# Replacements in a nanobody against a Streptomyces DSBH domain protein

The nanobody covered a patch of strands and loops on a DSBH domain-containing protein from Streptomyces. This surface combined acidic side chains, an arginine, several glycines and threonines, and a few hydrophobic groups.

Target sequence: MNAMNTNTTPVNLATALASFDEVYSPRIVARMNDYDVRIAHTLGDHVWHVHEDTDEFFLVLDGRFDIALRDADGKETTVELTKGDTFVVPRGTEHKPSSTGGSILMFEPSGTASTGDRHEGEIPDHVDSTTGHALG

Starting nanobody: QVQLVESGGGLVQAGGSLRLSCAASGSISSFKYLGWYRQAPGKQRELVAAIRNKDITGYADSVKGRFTLSRDNAKNTVYLQMNSLKPEDTAVYYCNVYDDGEYWGQGTQVTVSS

Computed backbone of the complex, before any changes:
Amino acid sequence: MNAMNTNTTPVNLATALASFDEVYSPRIVARMNDYDVRIAHTLGDHVWHVHEDTDEFFLVLDGRFDIALRDADGKETTVELTKGDTFVVPRGTEHKPSSTGGSILMFEPSGTASTGDRHEGEIPDHVDSTTGHALG
Amino acid sequence: QVQLVESGGGLVQAGGSLRLSCAASGSISSFKYLGWYRQAPGKQRELVAAIRNKDITGYADSVKGRFTLSRDNAKNTVYLQMNSLKPEDTAVYYCNVYDDGEYWGQGTQVTVSS
């Protein structure tokens, strides 16, 4: 018996996504172990950022999601994702998401900041620097 | 099936302006996501501008404040107004729409001379 699990009602992701309009403003839809399951709307450029100690899992729920990555030599490549694709950005990898529109699901440790442990430049106005919002 | 035809590209001096058009064969009011990408020689395709639903817009950092995305639902056309053009804006510009699937135009060349 998992005494810390209080998730007793199913969450429909389409309904949850329809309940908010903010872009790059993750909502927590579930917690499992010490991880959040988060969803977000995507549109425009995010910011270059990095999570030094945690991997970040993405699932594209709708639309298009591009992730620019920097390798250890600073060489940039872009991974282009569309509905149904999954991808893991490894810890320590600098990355910048961008989208012409869509929605994503993420798995990451609770308390992970949406703009990373560090980021490059000013946070764009349309990017919410947060550790996740409650749904509702 | 959706067909997209871009137009309005060309050669322009730095500091100049161009307006790109993307005419759709179907009603654009029904499309969930509309936008523009660009691809310069030897580079990967990158976001330029996008609009979600009918009024929520997003821009690439490199074009913010200079480019404006708009739509005319009656003409089924998406526009990209490009002001204060720089040589680094030189690229093929592609219209992109998403509804039940993703659709791309053939592209229009924009060349900005110094």
């Amino acid at each position: 018996m998992n005494a810390m699990n209080t998730n007793t009602t199913p969450v429909n992701l389409a309904t949850a996504l329809a309940s908010f309009d903010e872009v790059y403003s993750p909502r927590i839809v579930a917690r499992m172990n010490d991880y959040d399951v988060r969803i977000a709307h995507t549109l425009g450029d995010h910011v270059w950022h990095v999570h030094e100690d945690t991997d970040e899992f993405f699932l594209v729920l709708d639309g298009r999601f591009d992730i620019a990555l920097r390798d250890a030599d600073g060489k940039e490549t872009t991974v282009e994702l569309t509905k149904g694709d999954t991808f893991v950005v490894p810890r320590g990898t600098e990355h910048k998401p961008s989208s012409t529109g869509g929605s994503i699901l993420m798995f990451e440790p609770s308390g992970t900041a949406s703009t990373g442990d560090r980021h490059e430049g000013e946070i764009p106005d349309h990017v919410d620097s947060t550790t996740g919002h409650a749904l509702g | 099936q959706v067909q997209l035809v871009e137009s309005g590209g060309g050669l322009v001096q730095a500091g100049g302006s161009l307006r790109l058009s993307c005419a759709a064969s179907g009603s654009i009011s029904s499309f969930k996501y509309l936008g523009w990408y660009r691809q310069a020689p030897g580079k990967q395709r990158e976001l330029v501008a996008a609009i979600r639903n009918k009024d929520i817009t997003g821009y690439a950092d490199s074009v913010k404040g200079r480019f404006t995305l708009s739509r005319d639902n009656a003409k089924n056309t998406v526009y990209l107004q490009m002001n204060s053009l720089k040589p680094e804006d030189t690229a093929v510009y592609y219209c992109n729409v998403y509804d039940d699937g993703e659709y791309w135009g053939q592209g229009t060349q924009v060349t900005v001379s110094s």

All structures and binding effects described here were computed, not measured in a laboratory. Residues are numbered sequentially along each chain, without an antibody numbering scheme. Every replacement was made in the binder, and each trial was compared with the incumbent, the best design up to that point.

## Trial 1: Y33F

Binder Y33, in CDR1, lay against target G63, G101 and G102. Y33F was predicted to bind far worse, and no reliable pose emerged. Phenylalanine lacks only the hydroxyl, for which no hydrogen bond had been seen, so the contacts did not explain the loss.

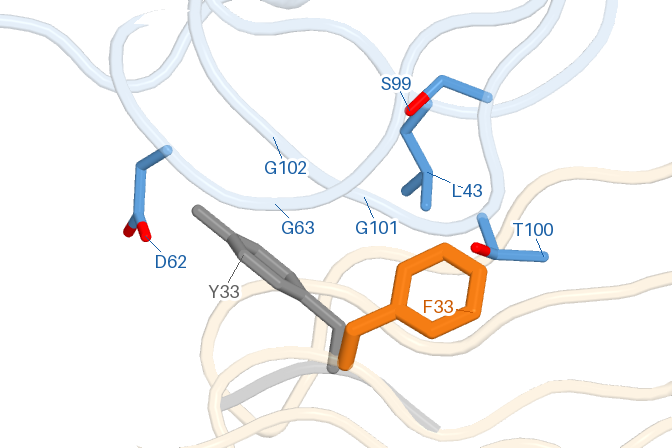
Y33F overlaid on the earlier pose near target G63, G101 and G102, with the old side chain gray, the new one orange and target residues blue. Each close-up shows one of several predicted models, with close polar atoms joined by dashes; only those that persist from model to model count as bonds in the text.

## Trial 2: Y33L

Y33L put a branched aliphatic group against the same three glycines. The predicted effect was strongly negative, again without a dependable pose. Glycines leave backbone exposed, which a flat ring may cover better than leucine.

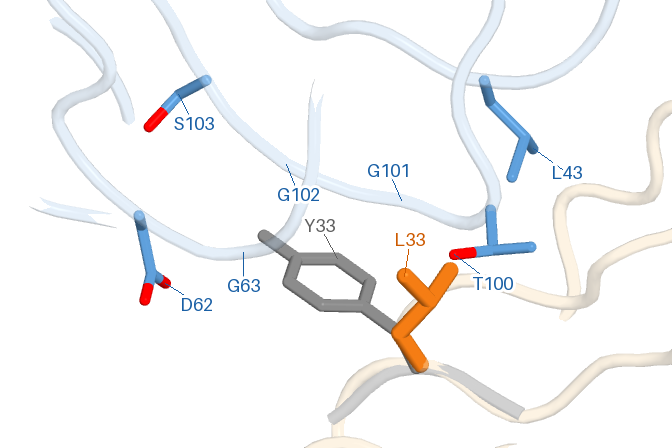
Y33L overlaid on the earlier pose near target G63, G101 and G102.

## Trial 3: R52N

In CDR2, R52 formed a salt bridge and a backbone hydrogen bond with target D21 and rested on H41 and L43. R52N was predicted to bind better and became the incumbent. Asparagine only grazed target L43, while binder I56 gained contact with target D21 and binder Q44 left target T77 and T78. The contacts offered no clear explanation, but the salt bridge appeared dispensable.

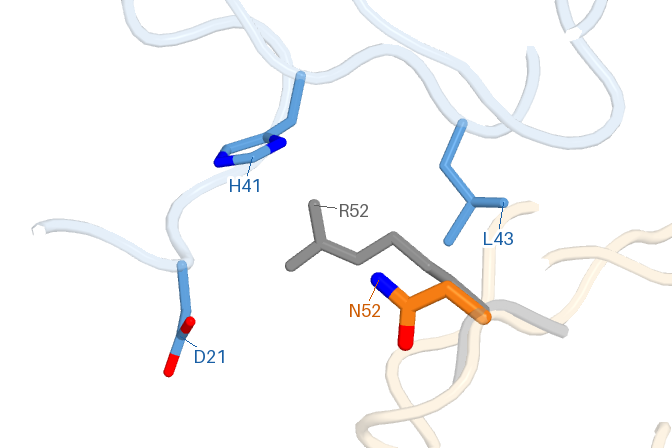
R52N beside target D21, H41 and L43.

## Trial 4: K32P+A50V+Y98R

Binder K32 paired with target D62, and A50 touched target L43 and T100. Y98, in CDR3, packed against and hydrogen-bonded to target D62 and G63. The combination was expected to be a weaker binder. Proline made no lasting contact, valine kept only L43, and arginine bonded instead to the target G101 backbone. The loss could not be assigned to any one replacement.

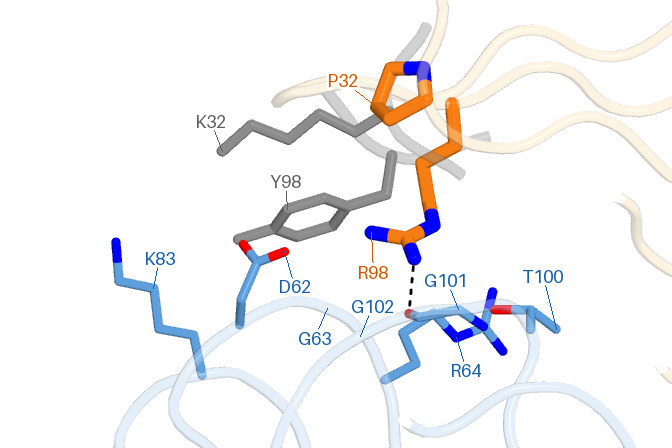
Y98R and K32P near target D62, G63 and G101.

## Trial 5: Y33L

Y33L was tried again, now alongside N52, with the tyrosine still covering target G63, G101 and G102. It was predicted to be severely deleterious. Once more no convincing pose formed, suggesting that hydrophobicity alone was insufficient here.

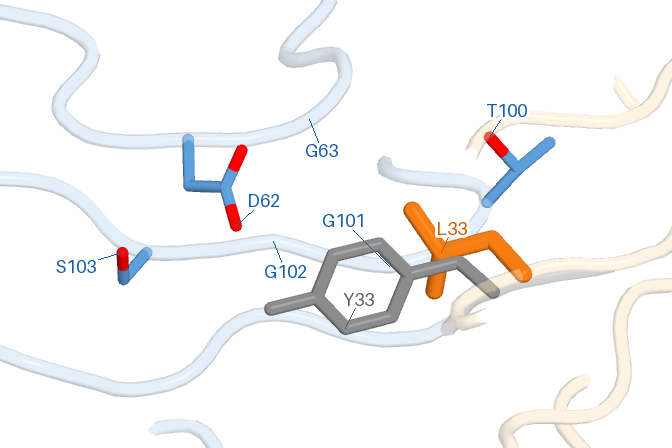
Y33L near target G63, G101 and G102.

## Trial 6: G58A

G58, in CDR2, only brushed target L43 and G44. G58A was predicted to bind far better and joined N52 in the incumbent. The added methyl group packed against target L43 and H126, probably filling a small gap at little cost in flexibility. The gain came despite the loss of a hydrogen bond from binder Y37 to target D66.

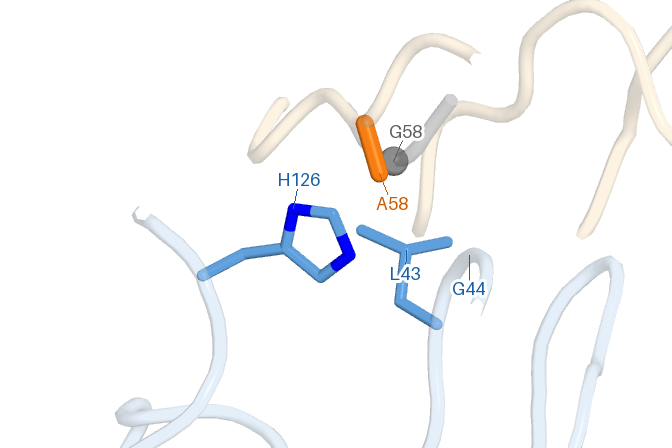
G58A beside target L43, G44 and H126.

## Trial 7: Y98H

Y98H shortened the aromatic residue that packed and hydrogen-bonded at target D62 and G63. It was predicted to be neutral, and the incumbent stayed. Histidine lost those bonds but lay against target G63 and R64. Binder Y33 gained packing on target D62, and binder Y37 bonded to target T100, perhaps in compensation.

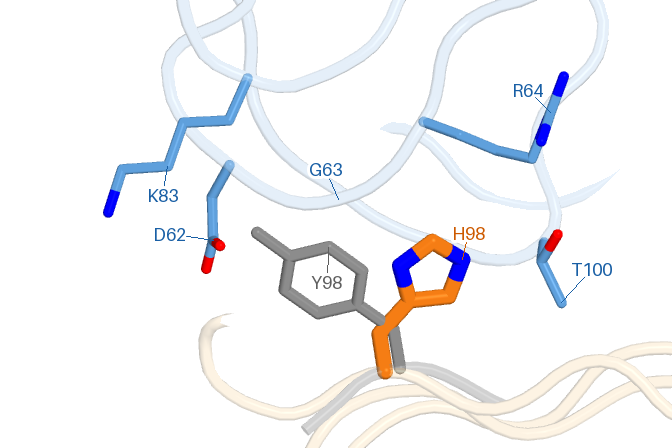
Y98H near target D62, G63 and R64.

## Trial 8: N96G

N96, in CDR3, touched target T100 and formed a hydrogen bond with it. The predicted effect of N96G was negative. Glycine had no persistent contact, and the salt bridge from binder R45 to target E80 also disappeared. The small amide was probably a useful partner for threonine.

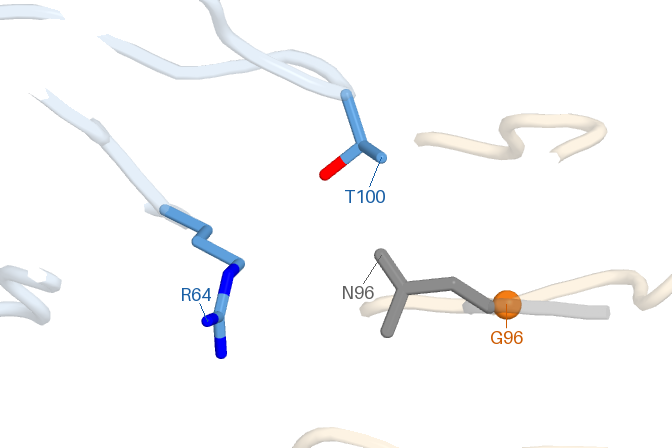
N96G near target T100 and R64.

## Trial 9: Y98R

Y98R, this time alone, replaced the ring that met target D62 and G63. The variant was expected to be a much weaker binder. Arginine reached target G101 and the pose shifted, separating binder Y33 from target G63 and binder R45 from target E80. Since histidine had been tolerated, a ring against G63 seemed more important than tyrosine's hydrogen bonds.

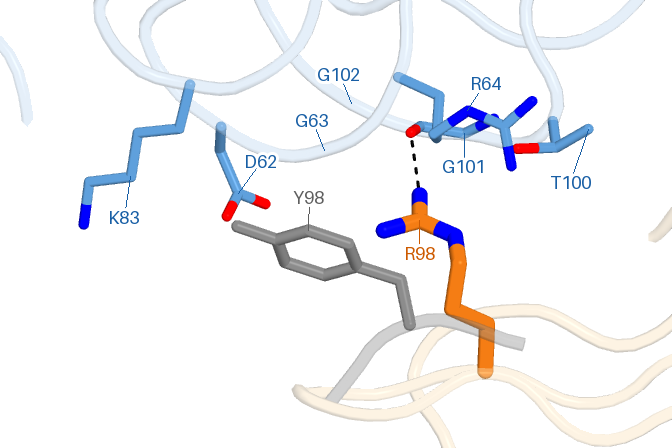
Y98R near target D62, G63 and G101.

## Trial 10: I51L

I51, in CDR2, made only marginal contact with target L43 and T100. I51L left predicted binding essentially unchanged and was not retained. Leucine was equally peripheral, so the different branching probably mattered little.

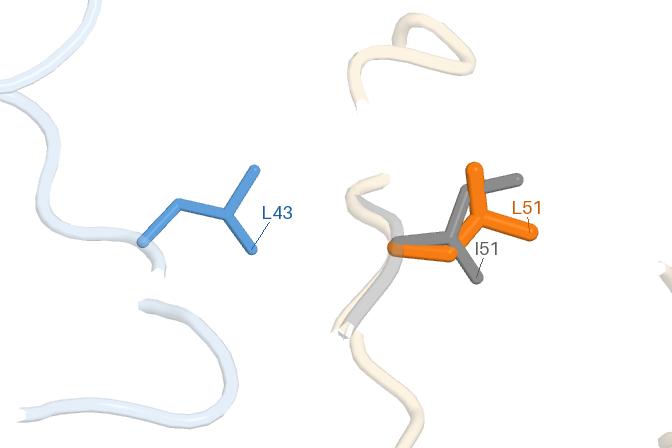
I51L near target L43.

## Trial 11: Y33E

In this incumbent, Y33 hydrogen-bonded to target D62 as well as covering the three glycines. Y33E was predicted to bind far worse. Glutamate kept only G101 and brought a negative charge close to D62, while binder Y98 lost its bond to the target G63 backbone. Lost packing and repulsion probably both contributed.

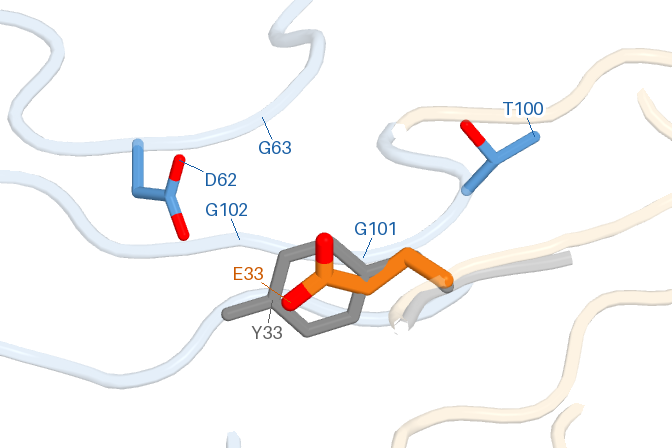
Y33E near target D62, G63, G101 and G102.

## Trial 12: A58I

A58I enlarged the side chain that sat against target L43 and H126. The predicted effect was strongly negative. Isoleucine touched both residues, but the pose moved, breaking the contacts of binder Y33 with target G63 and binder R45 with target E80. The space apparently suited a methyl group but not a bulky branch.

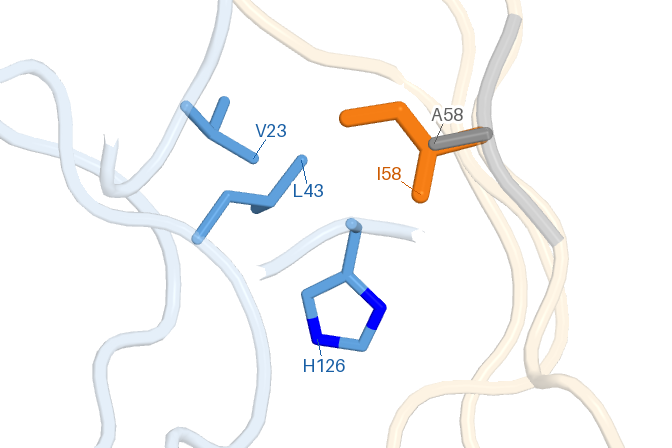
A58I near target L43 and H126, with the old binder overlaid on the new pose.

## Trial 13: Y33K

Y33K put a positive charge where tyrosine met target D62 and the glycines. It was predicted to be highly deleterious. Lysine formed a salt bridge with D62, but binder K32 lost its own, and only G101 remained of the glycine contacts. With both charges disfavored, the missing ring was the likely common cause.

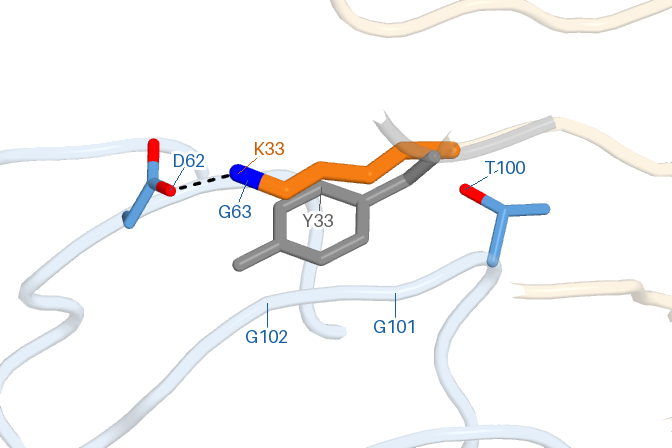
Y33K near target D62, G63, G101 and G102.

## Trial 14: Y33F

Y33F was revisited with N52 and A58 present, where tyrosine covered the glycines and bonded to target D62. It was predicted to be neutral, and tyrosine was kept. Phenylalanine lost the hydrogen bond but preserved all three glycine contacts, supporting the importance of the ring. The contrast with trial 1 suggested that the improved interface could tolerate a change that the original could not.

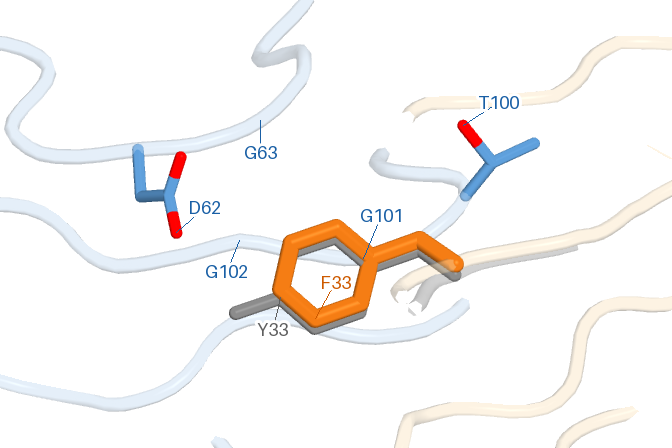
Y33F near target D62, G63, G101 and G102.

## Trial 15: K32R

K32, in CDR1, formed a salt bridge with target D62. K32R was predicted to bind about as well, leaving the incumbent in place. Arginine preserved the bridge, although binder Y98 lost its D62 contacts and its bond to target G63. Either basic residue seemed adequate.

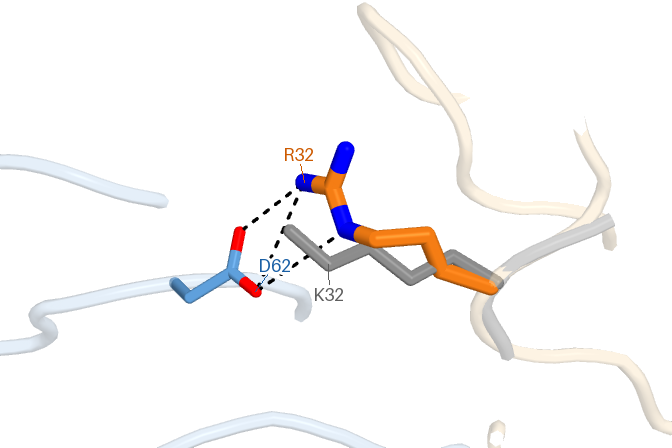
K32R beside target D62.

## Trial 16: A50V+N52D+I56V

Within CDR2, A50 touched target L43 and T100, N52 touched L43, and I56 lay against target D21, V23 and L43. The triple variant was expected to be a far weaker binder and gave no trustworthy pose. Crowding by valine at position 50 or a new negative charge near target D21 were possible causes, but no replacement was isolated.

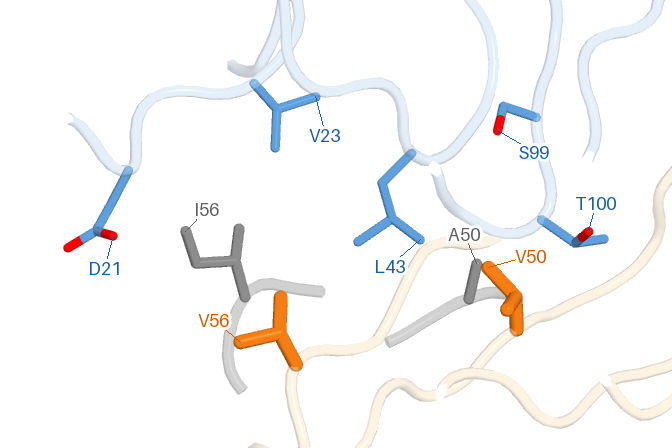
A50V and I56V near target D21, V23, L43 and T100.

## Trial 17: L34G+I56K+Y98H

L34, in CDR1, scarcely reached target T100. I56 packed against target D21, V23 and L43, and Y98 engaged target D62 and G63. Together the replacements were predicted to be beneficial, and all three were retained. Glycine remained peripheral, lysine kept only V23, histidine lay against G63 and R64, and binder Y33 gained packing on D62. Y98H alone had been neutral, so the gain presumably involved the other replacements or their combination, though the contacts did not show how.

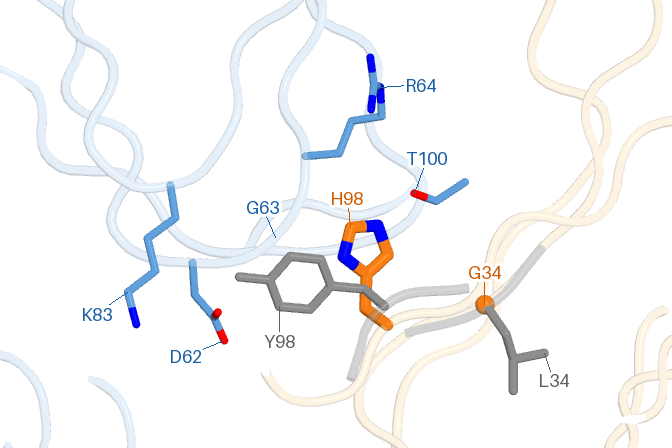
Y98H and L34G near target G63, R64 and T100.

## The resulting design

The best design overall came from trial 17 and carried L34G, R52N, I56K, G58A and Y98H. It was predicted to bind far better than the starting nanobody, with a confidently modelled interface.

Final nanobody: QVQLVESGGGLVQAGGSLRLSCAASGSISSFKYGGWYRQAPGKQRELVAAINNKDKTAYADSVKGRFTLSRDNAKNTVYLQMNSLKPEDTAVYYCNVHDDGEYWGQGTQVTVSS

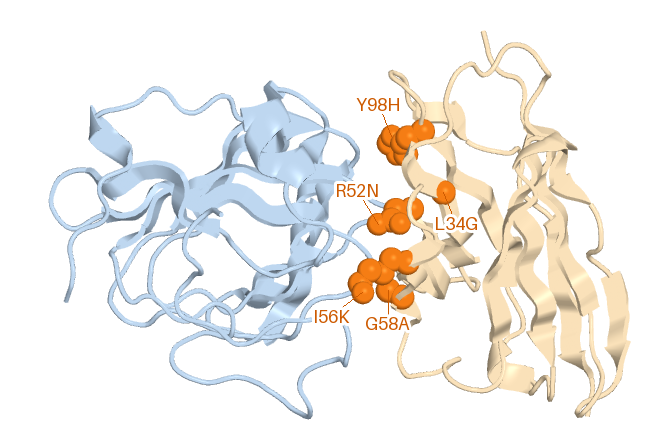
The final complex, with the target pale blue, the binder pale orange and side chains differing from the start shown as orange spheres.

## What the predictions favor

The predictions favored an aromatic ring at binder position 33 over target G63, G101 and G102, with tyrosine the safer choice. They also favored tyrosine or histidine at 98 against target G63, alanine at 58 against target L43 and H126, and asparagine at 96 bonded to target T100. Asparagine was preferred to arginine at 52, while lysine or arginine at 32 could pair with target D62.

Further modelled contacts were never varied, so their importance remained untested. Binder Y37 and L47 rested on target T100, binder R45 paired with target D66 and E80, and binder E102 and W104 met target R64.

The replacements to avoid were leucine, glutamate or lysine at 33, isoleucine at 58, glycine at 96 and arginine at 98. A50V appeared only in unfavorable combinations and remained suspect. Across these trials, close fit was a better guide to predicted binding than the presence of a salt bridge.